User: Which surface of inosine-5'-monophosphate dehydrogenase from Alphaproteobacteria does this nanobody binder cover?

Target: MLIRDILKKKGNKTITTSKETKIVDIAHILAKENIGAIVILEKEKVIGILSERDVVRGFIQKKSVRNTEVQELMTKNVFTCGLEDNNEDLLTLMVTKHFRHLPVIDKGKLVGVVSIGDLVKDRTKRLKKEIDQLKSYVTKSY

Starting nanobody: QVQLVESGGGLVQPGRSLRLSCAASGYDIEYSVMAWYRQAPGKQRELVASITPLSSTNYADSVKGRFTISRDNGKNTVYLQMNSLKPEDTAVYYCNVNATDYWGQGTQVTVSS

Co-folded model of the target and the binder:
């Protein structure tokens, strides 16, 4: 299964923000949209990613949370994947490299975000289907 | 600091080949979509080829079958092998961390008799 298929199941809504947005507003967005990370765009280009964990860290470390901007806490060295990447191989990469979220890029544009949870959910569903098919072969008619 | 440095451009006759290199520093190309773009005089910059972390590739129709994008993660370098070059391939070629503002300075490719 390809990342393209995962994004279809998730829906195509991609929530982004700008680097000047306050982290208190990001906390609200993450909770409202029920997402674990948000991509930061500038002039339609990916410049960073900020996770729930980053927001929590900011609340603890910063004296003026109200004035803390996304750009102060975001991960700037953002790694990405493509629509045609295989789910199973990408999950292995994400676990090995400790990537929890990856922006999905197609033809130079952000088209979505996938989480390790999205890929685990898909793998679990596919493994169960294979198990059920194998059980059917073993017990078929007999 | 992210830096991308292209090389391998030059003047060649139609039908010949060139190999472009893009050496990256301050960024691991292994874990991102990398792309080659080109811009001819008076035209908009256009996507030529891209490669994903799992080595899925995409090509502009005008270069399919002639160009091949690849990478060497050990050298942190992306390549564009350009075969059967045509005059319309004349452009400045840029390496890009796709969907970002991280661009190289470009390398000129000129294809003429």
């Amino acid at each position: 299964m390809l990342i393209r298929d995962i994004l279809k199941k998730k829906g195509n809504k991609t929530i982004t923000t700008s680097k000047e947005t306050k982290i208190v507003d990001i906390a609200h967005i993450l909770a409202k949209e029920n997402i674990g990370a948000i991509v930061i765009l500038e002039k339609e280009k990916v410049i960073g990613i900020l996770s729930e964990r980053d927001v929590v860290r900011g609340f603890i470390q910063k004296k003026s949370v109200r004035n803390t901007e996304v750009q102060e806490l975001m991960t700037k060295n953002v790694f990405t994947c493509g629509l045609e990447d295989n789910n199973e191989d990408l999950l292995t990469l994400m676990v090995t490299k400790h990537f929890r979220h990856l922006p999905v890029i197609d033809k130079g544009k952000l088209v979505g975000v996938v989480s390790i949870g999205d890929l685990v959910k898909d793998r679990t569903k596919r493994l169960k289907k294979e198990i059920d098919q194998l059980k059917s072969y073993v017990t078929k008619s007999y | 600091q992210v830096q991308l440095v292209e090389s391998g451009g030059g003047l060649v006759q139609p039908g010949r080949s060139l190999r472009l290199s893009c050496a990256a520093s301050g960024y691991d190309i292994e874990y991102s979509v990398m792309a080659w773009y080109r811009q001819a005089p008076g035209k908009q910059r256009e996507l030529v080829a891209s490669i994903t972390p799992l080595s899925s590739t995409n090509y502009a129709d005008s270069v399919k079958g002639r160009f091949t994008i690849s990478r060497d993660n050990g050298k942190n370098t992306v390549y564009l092998q350009m075969n059967s070059l045509k005059p319309e391939d004349t452009a400045v070629y840029y390496c890009n961390v796709n969907a970002t503002d991280y661009w190289g300075q470009g390398t000129q490719v000129t294809v003429s008799s």

Reply: It covers strands bearing the target's Val46 and Ile105, loops spanning Asn77 to Asp85, and a helix carrying Leu90 and Leu93. Numbering is sequential along each chain, without an antibody scheme. Every structure and binding verdict here comes from computation, not experiment.

User: The binder's Ser55 in CDR2 has no steady contact, and Asn98 in CDR3 rests against the target's Ile105. What do S55G and N98E together do to binding?

Reply: They enhance predicted binding, and this variant becomes the incumbent, the best so far. Gly55 makes no steady contact either, while Glu98 hydrogen-bonds to the backbone of the target's Gly108. Its longer reach may help, but the mutations' contributions cannot be separated.

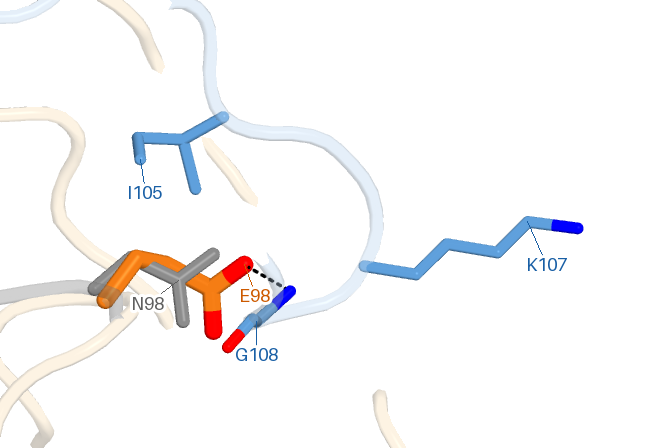
N98E beside the target's Ile105, Lys107 and Gly108, with the old side chain gray, the new one orange and target residues blue. Only one of the repeated predictions is pictured each time, with dashes for its possible hydrogen bonds; the text counts only contacts that most of the models share.

User: In the incumbent, CDR1's Tyr27 just grazes the target's Asn77 and Val78. Does the Y27L variant hold on more tightly?

Reply: Seemingly not; its predicted grip loosens. Leucine only brushes Asn77. Such faint contacts explain little, and Tyr27 stays.

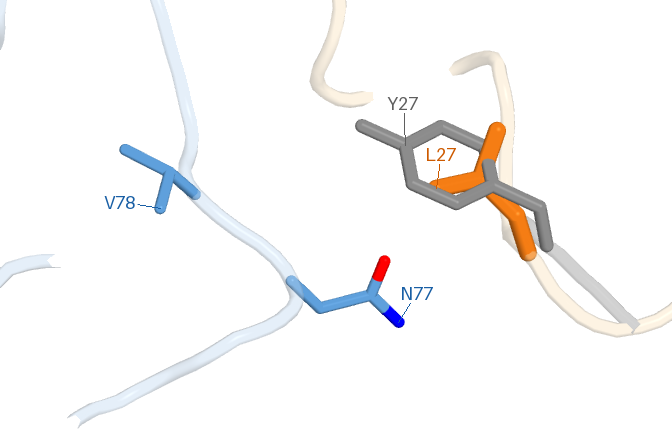
Y27L with the target's Asn77 and Val78.

User: CDR2's Leu54 lies against the target's Asp85, Asp89, Leu90 and Leu93. Does L54K make the association less stable?

Reply: Yes, far less stable in the prediction, with no reliable placement for the binder. Although the aspartates might seem to invite lysine, the site probably favors nonpolar packing against the leucines.

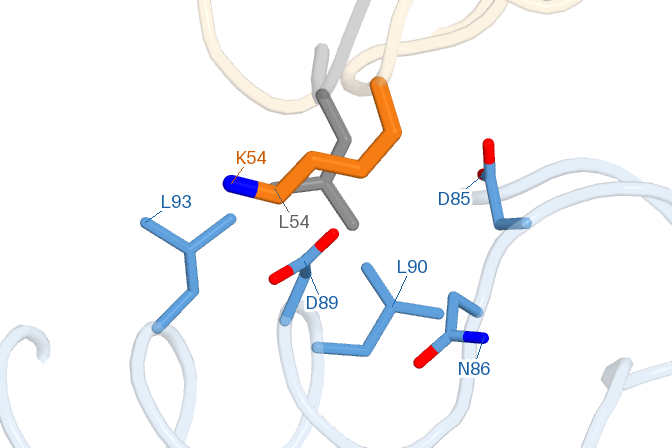
L54K with the target's Asp85, Asp89, Leu90 and Leu93.

User: True or false: L54T, replacing that same leucine, changes binding very little.

Reply: False; predicted binding deteriorates. Threonine hydrogen-bonds to the target's Asp85 and still meets Asp89 and Leu90, but misses Leu93, while the binder's Ser56 loses its bond to Asp85. The new polar contacts apparently cannot replace leucine's fit, so Leu54 remains.

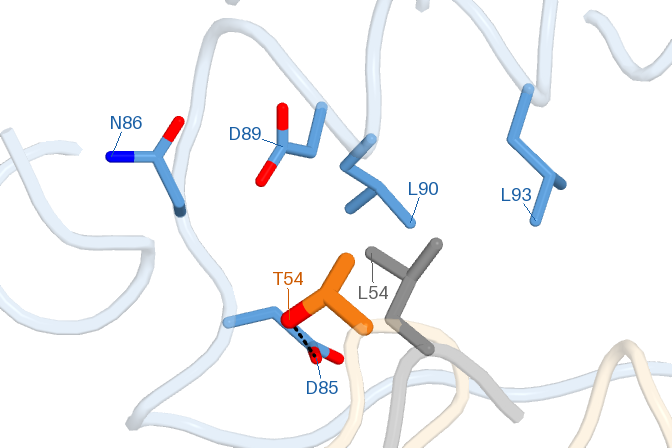
L54T with the target's Asp85, Asp89, Leu90 and Leu93.

User: Next door, the binder's Pro53 sits against the target's Thr80. How does P53M alter recognition?

Reply: Predicted recognition improves, making this the incumbent. Methionine reaches the target's Leu93 and Leu102, and the backbone of the binder's Asp28 gains a hydrogen bond to Asn77. A long, flexible side chain likely fills hydrophobic space that proline cannot reach.

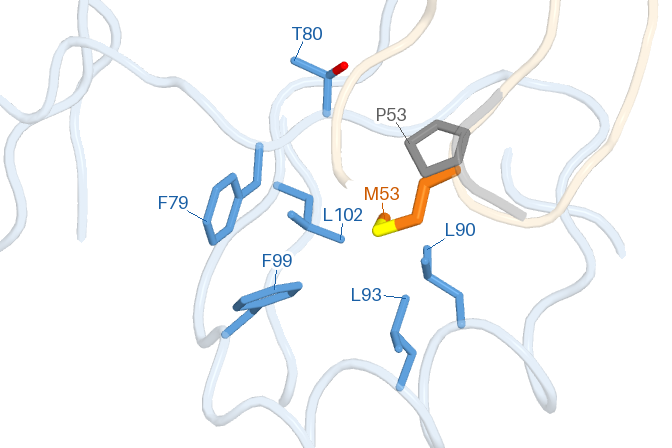
P53M with the target's Thr80, Leu90, Leu93 and Leu102.

User: CDR1's Ser32 hydrogen-bonds to the target's Val78 backbone, while the binder's Glu98 bonds to Gly108 and touches Ile105. Explain what S32A with E98N does.

Reply: The pair greatly impairs predicted binding, leaving no trustworthy pose. Alanine lacks the hydroxyl and asparagine is shorter than glutamate, so either bond, or both, may be lost.

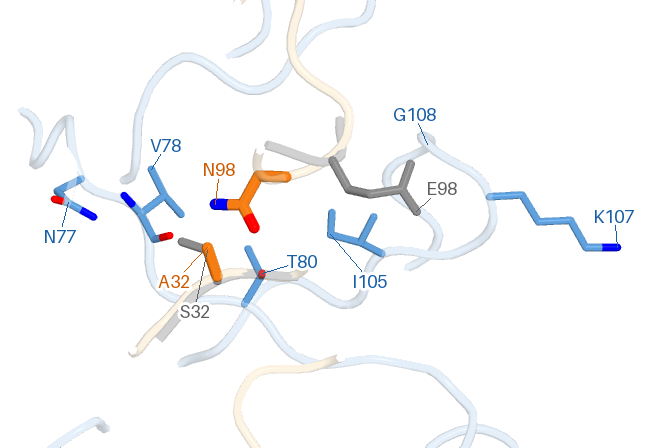
S32A and E98N, overlaid on the earlier design's pose, with the target's Val78, Ile105 and Gly108.

User: The binder's Ser32 has that Val78 bond, and Leu54 now contacts the target's Asp85, Asp89 and Leu90. Do S32G and L54I tighten the hold?

Reply: Seemingly not; the modelled grip loosens sharply. Isoleucine keeps those partners, but glycine only skims Thr80, and the binder's Tyr27 and Asp28 lose hydrogen bonds to Val78 and Asn77. That suggests a disturbed CDR1, though isoleucine may contribute.

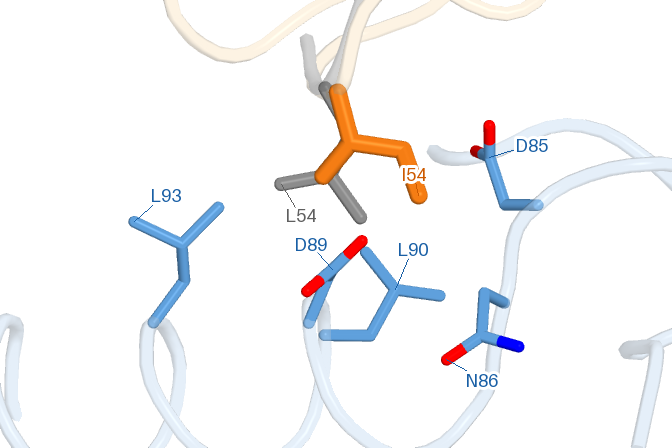
L54I with the target's Asp85, Asp89 and Leu90.

User: In CDR3, Glu98 engages the target's Ile105 and Gly108, while Thr100 hardly meets Lys45 and Val46. Do E98L and T100D destabilize the association?

Reply: Yes, severely in the prediction, and no convincing arrangement emerges. Leucine's side chain cannot hydrogen-bond to Gly108, a plausible cost, but the aspartate's share is unknown.

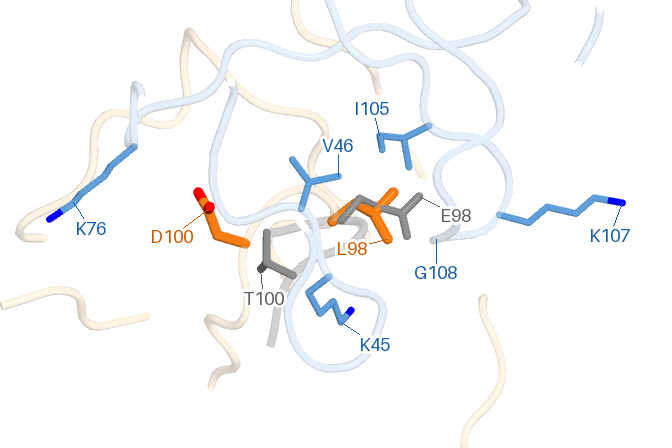
E98L and T100D with the target's Lys45, Val46, Ile105 and Gly108.

User: The binder's Met53 nestles against the target's Leu93 and Leu102. True or false: M53F changes binding very little.

Reply: False; computed binding deteriorates greatly, and the binder's position becomes uncertain. Phenylalanine is also hydrophobic, but its rigid ring probably cannot fit where methionine bends in.

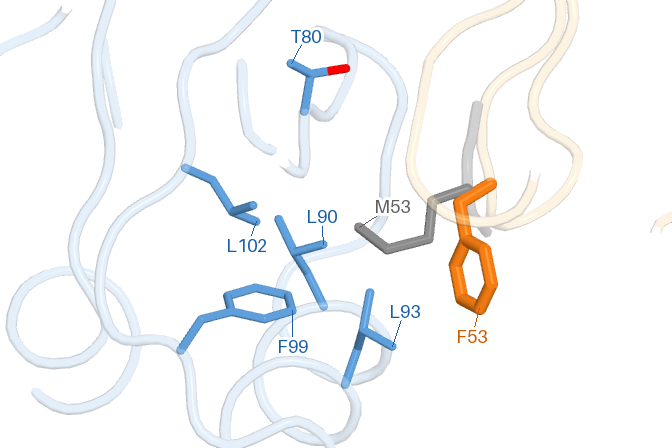
M53F with the target's Leu90, Leu93 and Leu102.

User: Return to the binder's Ser32 and Glu98, bonded to the target's Val78 and Gly108. How do S32L and E98H alter recognition?

Reply: Predicted recognition worsens drastically, with no dependable pose. Leucine trades a hydroxyl for bulk, and histidine changes both shape and charge. Either could disrupt a bond to the target's backbone.

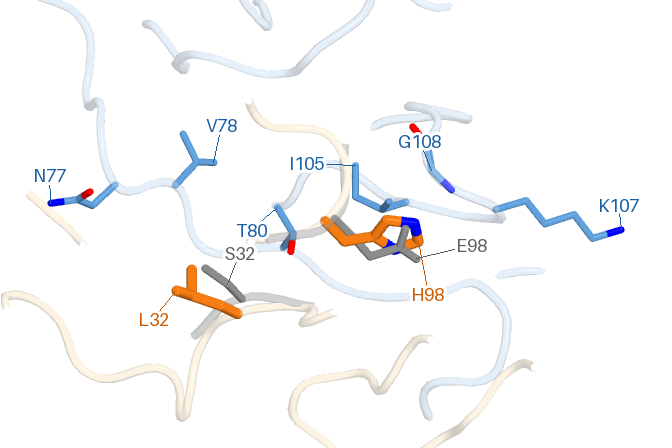
S32L and E98H with the target's Val78, Thr80, Ile105 and Gly108.

User: CDR2's Thr52 touches and hydrogen-bonds to the target's Asp85. Explain what T52K does to binding.

Reply: It severely impairs predicted binding, and the complex cannot be modelled with confidence. Despite its complementary charge, lysine may be too long for a spot suited to a short hydroxyl side chain.

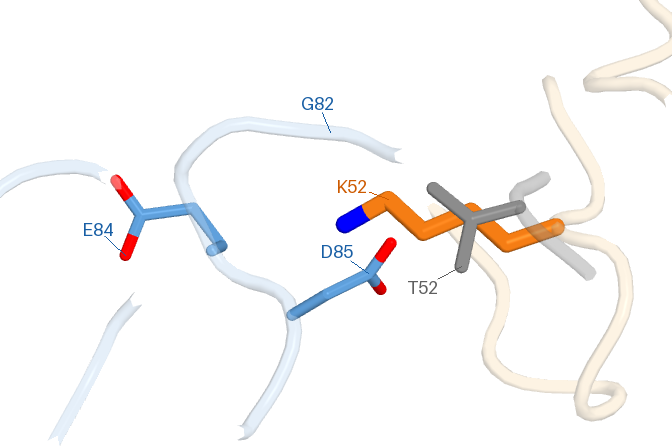
T52K with the target's Gly82, Glu84 and Asp85.

User: The binder's Met53 contacts the target's Leu93 and Leu102, and Thr100 grazes Lys45 and Val46. Does M53F with T100Y hold on more tightly?

Reply: Seemingly not; the predicted grip is far looser, with no credible pose. M53F alone does the same, so tyrosine offers no rescue, and its own effect remains unclear.

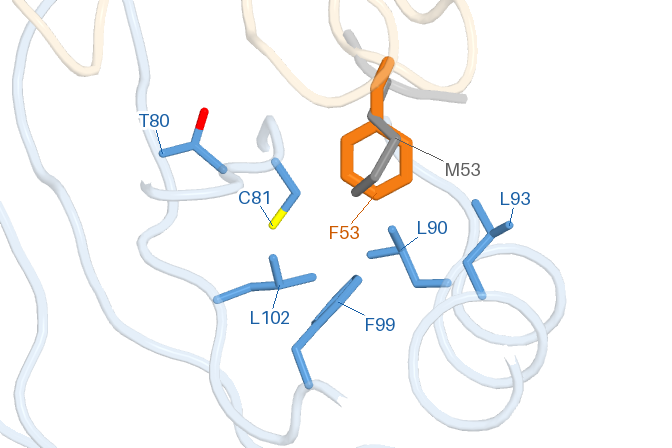
M53F with the target's Leu93, Phe99 and Leu102.

User: The binder's Tyr27 now touches the target's Asn77 and bonds to Val78's backbone. Ala99 in CDR3 pairs backbone to backbone with Val46 and touches Ile105. Do Y27F and A99G make the association less stable?

Reply: Yes, much less stable as modelled, and the placement is unreliable. Phenylalanine lacks tyrosine's hydroxyl, while glycine removes a methyl group and may loosen the backbone pairing. Either could be responsible.

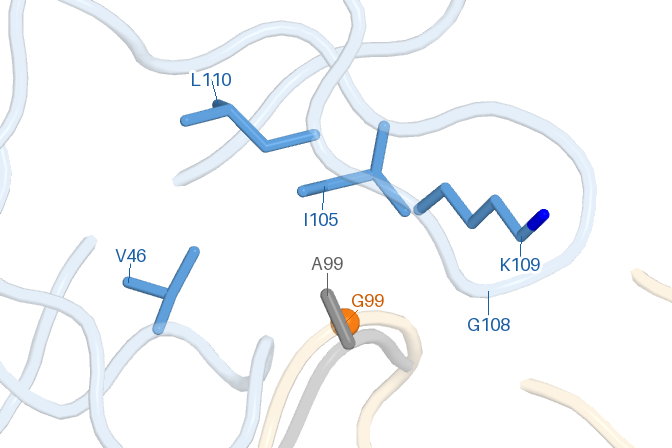
A99G with the target's Val46, Ile105 and Lys109.

User: In CDR2, Leu54 meets the target's Asp85, Asp89 and Leu90, and Ser56 hydrogen-bonds to Asp85 and Glu84's backbone. True or false: L54I with S56R changes binding very little.

Reply: False; predicted binding deteriorates steeply. Isoleucine loses Leu90, and arginine merely brushes Glu84, Asp85 and Asn86 without serine's bonds. Arginine may be too long here, though neither mutation is isolated.

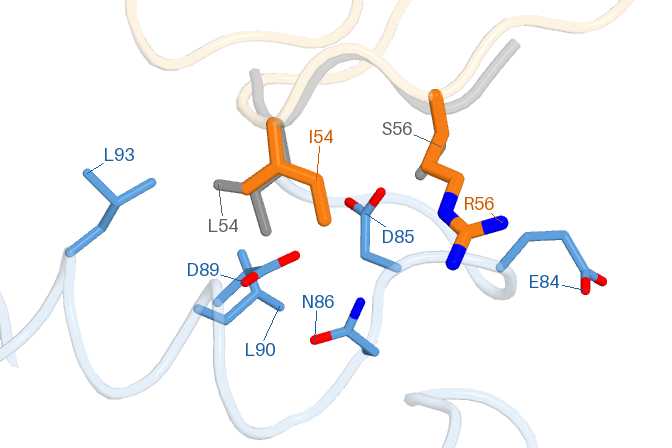
L54I and S56R with the target's Glu84, Asp85, Asn86 and Leu90.

User: The binder's Ser56 has those bonds to Glu84 and Asp85, while CDR3's Asp101 scarcely reaches the target's Lys45. How do S56N and D101P alter recognition?

Reply: Predicted recognition improves, and this variant becomes the incumbent. Asparagine preserves both bonds, and proline settles against the target's Lys45 and Ile47. That added packing, perhaps with a stiffer loop, may explain the gain, but either mutation could contribute.

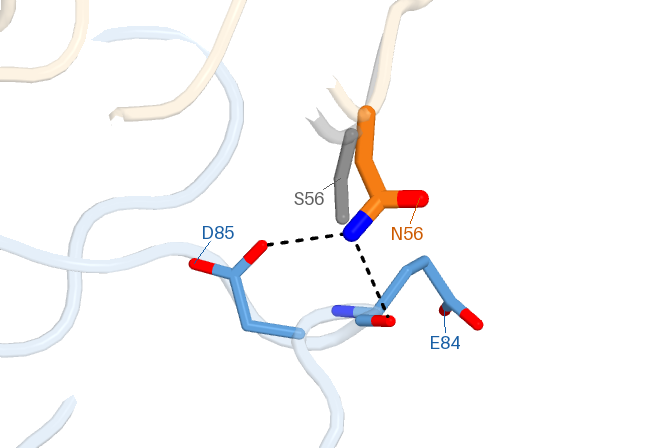
S56N with the target's Glu84 and Asp85.

User: Which design is best overall?

Reply: The last incumbent, carrying P53M, S55G, S56N, N98E and D101P. Its interface is modelled with confidence, and its predicted binding is far better than the starting nanobody's.

Final sequence: QVQLVESGGGLVQPGRSLRLSCAASGYDIEYSVMAWYRQAPGKQRELVASITMLGNTNYADSVKGRFTISRDNGKNTVYLQMNSLKPEDTAVYYCNVEATPYWGQGTQVTVSS

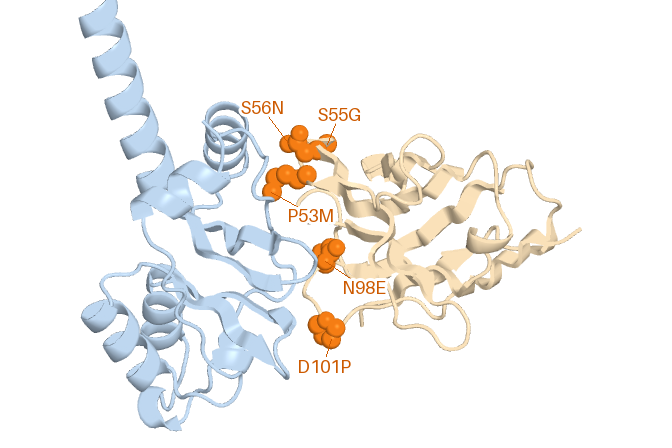
The final complex, with the target pale blue, the binder pale orange and side chains that differ from the start as orange spheres.

User: What does this target want from a binder?

Reply: The predictions favor flexible, hydrophobic Met53 against the target's Leu90, Leu93 and Leu102, with Leu54 alongside. Near the target's acidic Glu84 and Asp85, they favor compact hydrogen-bonding side chains, Thr52 and Asn56.

The best design also bonds extensively to the target's backbone: Tyr27 and Ser32 to Val78, Tyr31 to Thr80, Glu98 to Gly108, and Ala99 to Val46. The binder's Val33 and Pro101 add nonpolar packing, though these two, like Tyr31, are never varied alone.

The predictions disfavor lysine at binder positions 52 and 54 despite the nearby acids, threonine at 54, phenylalanine at 53 and leucine at 27. Every variant replacing Ser32 or Glu98, or introducing Arg56, also fares far worse, although each carries two mutations.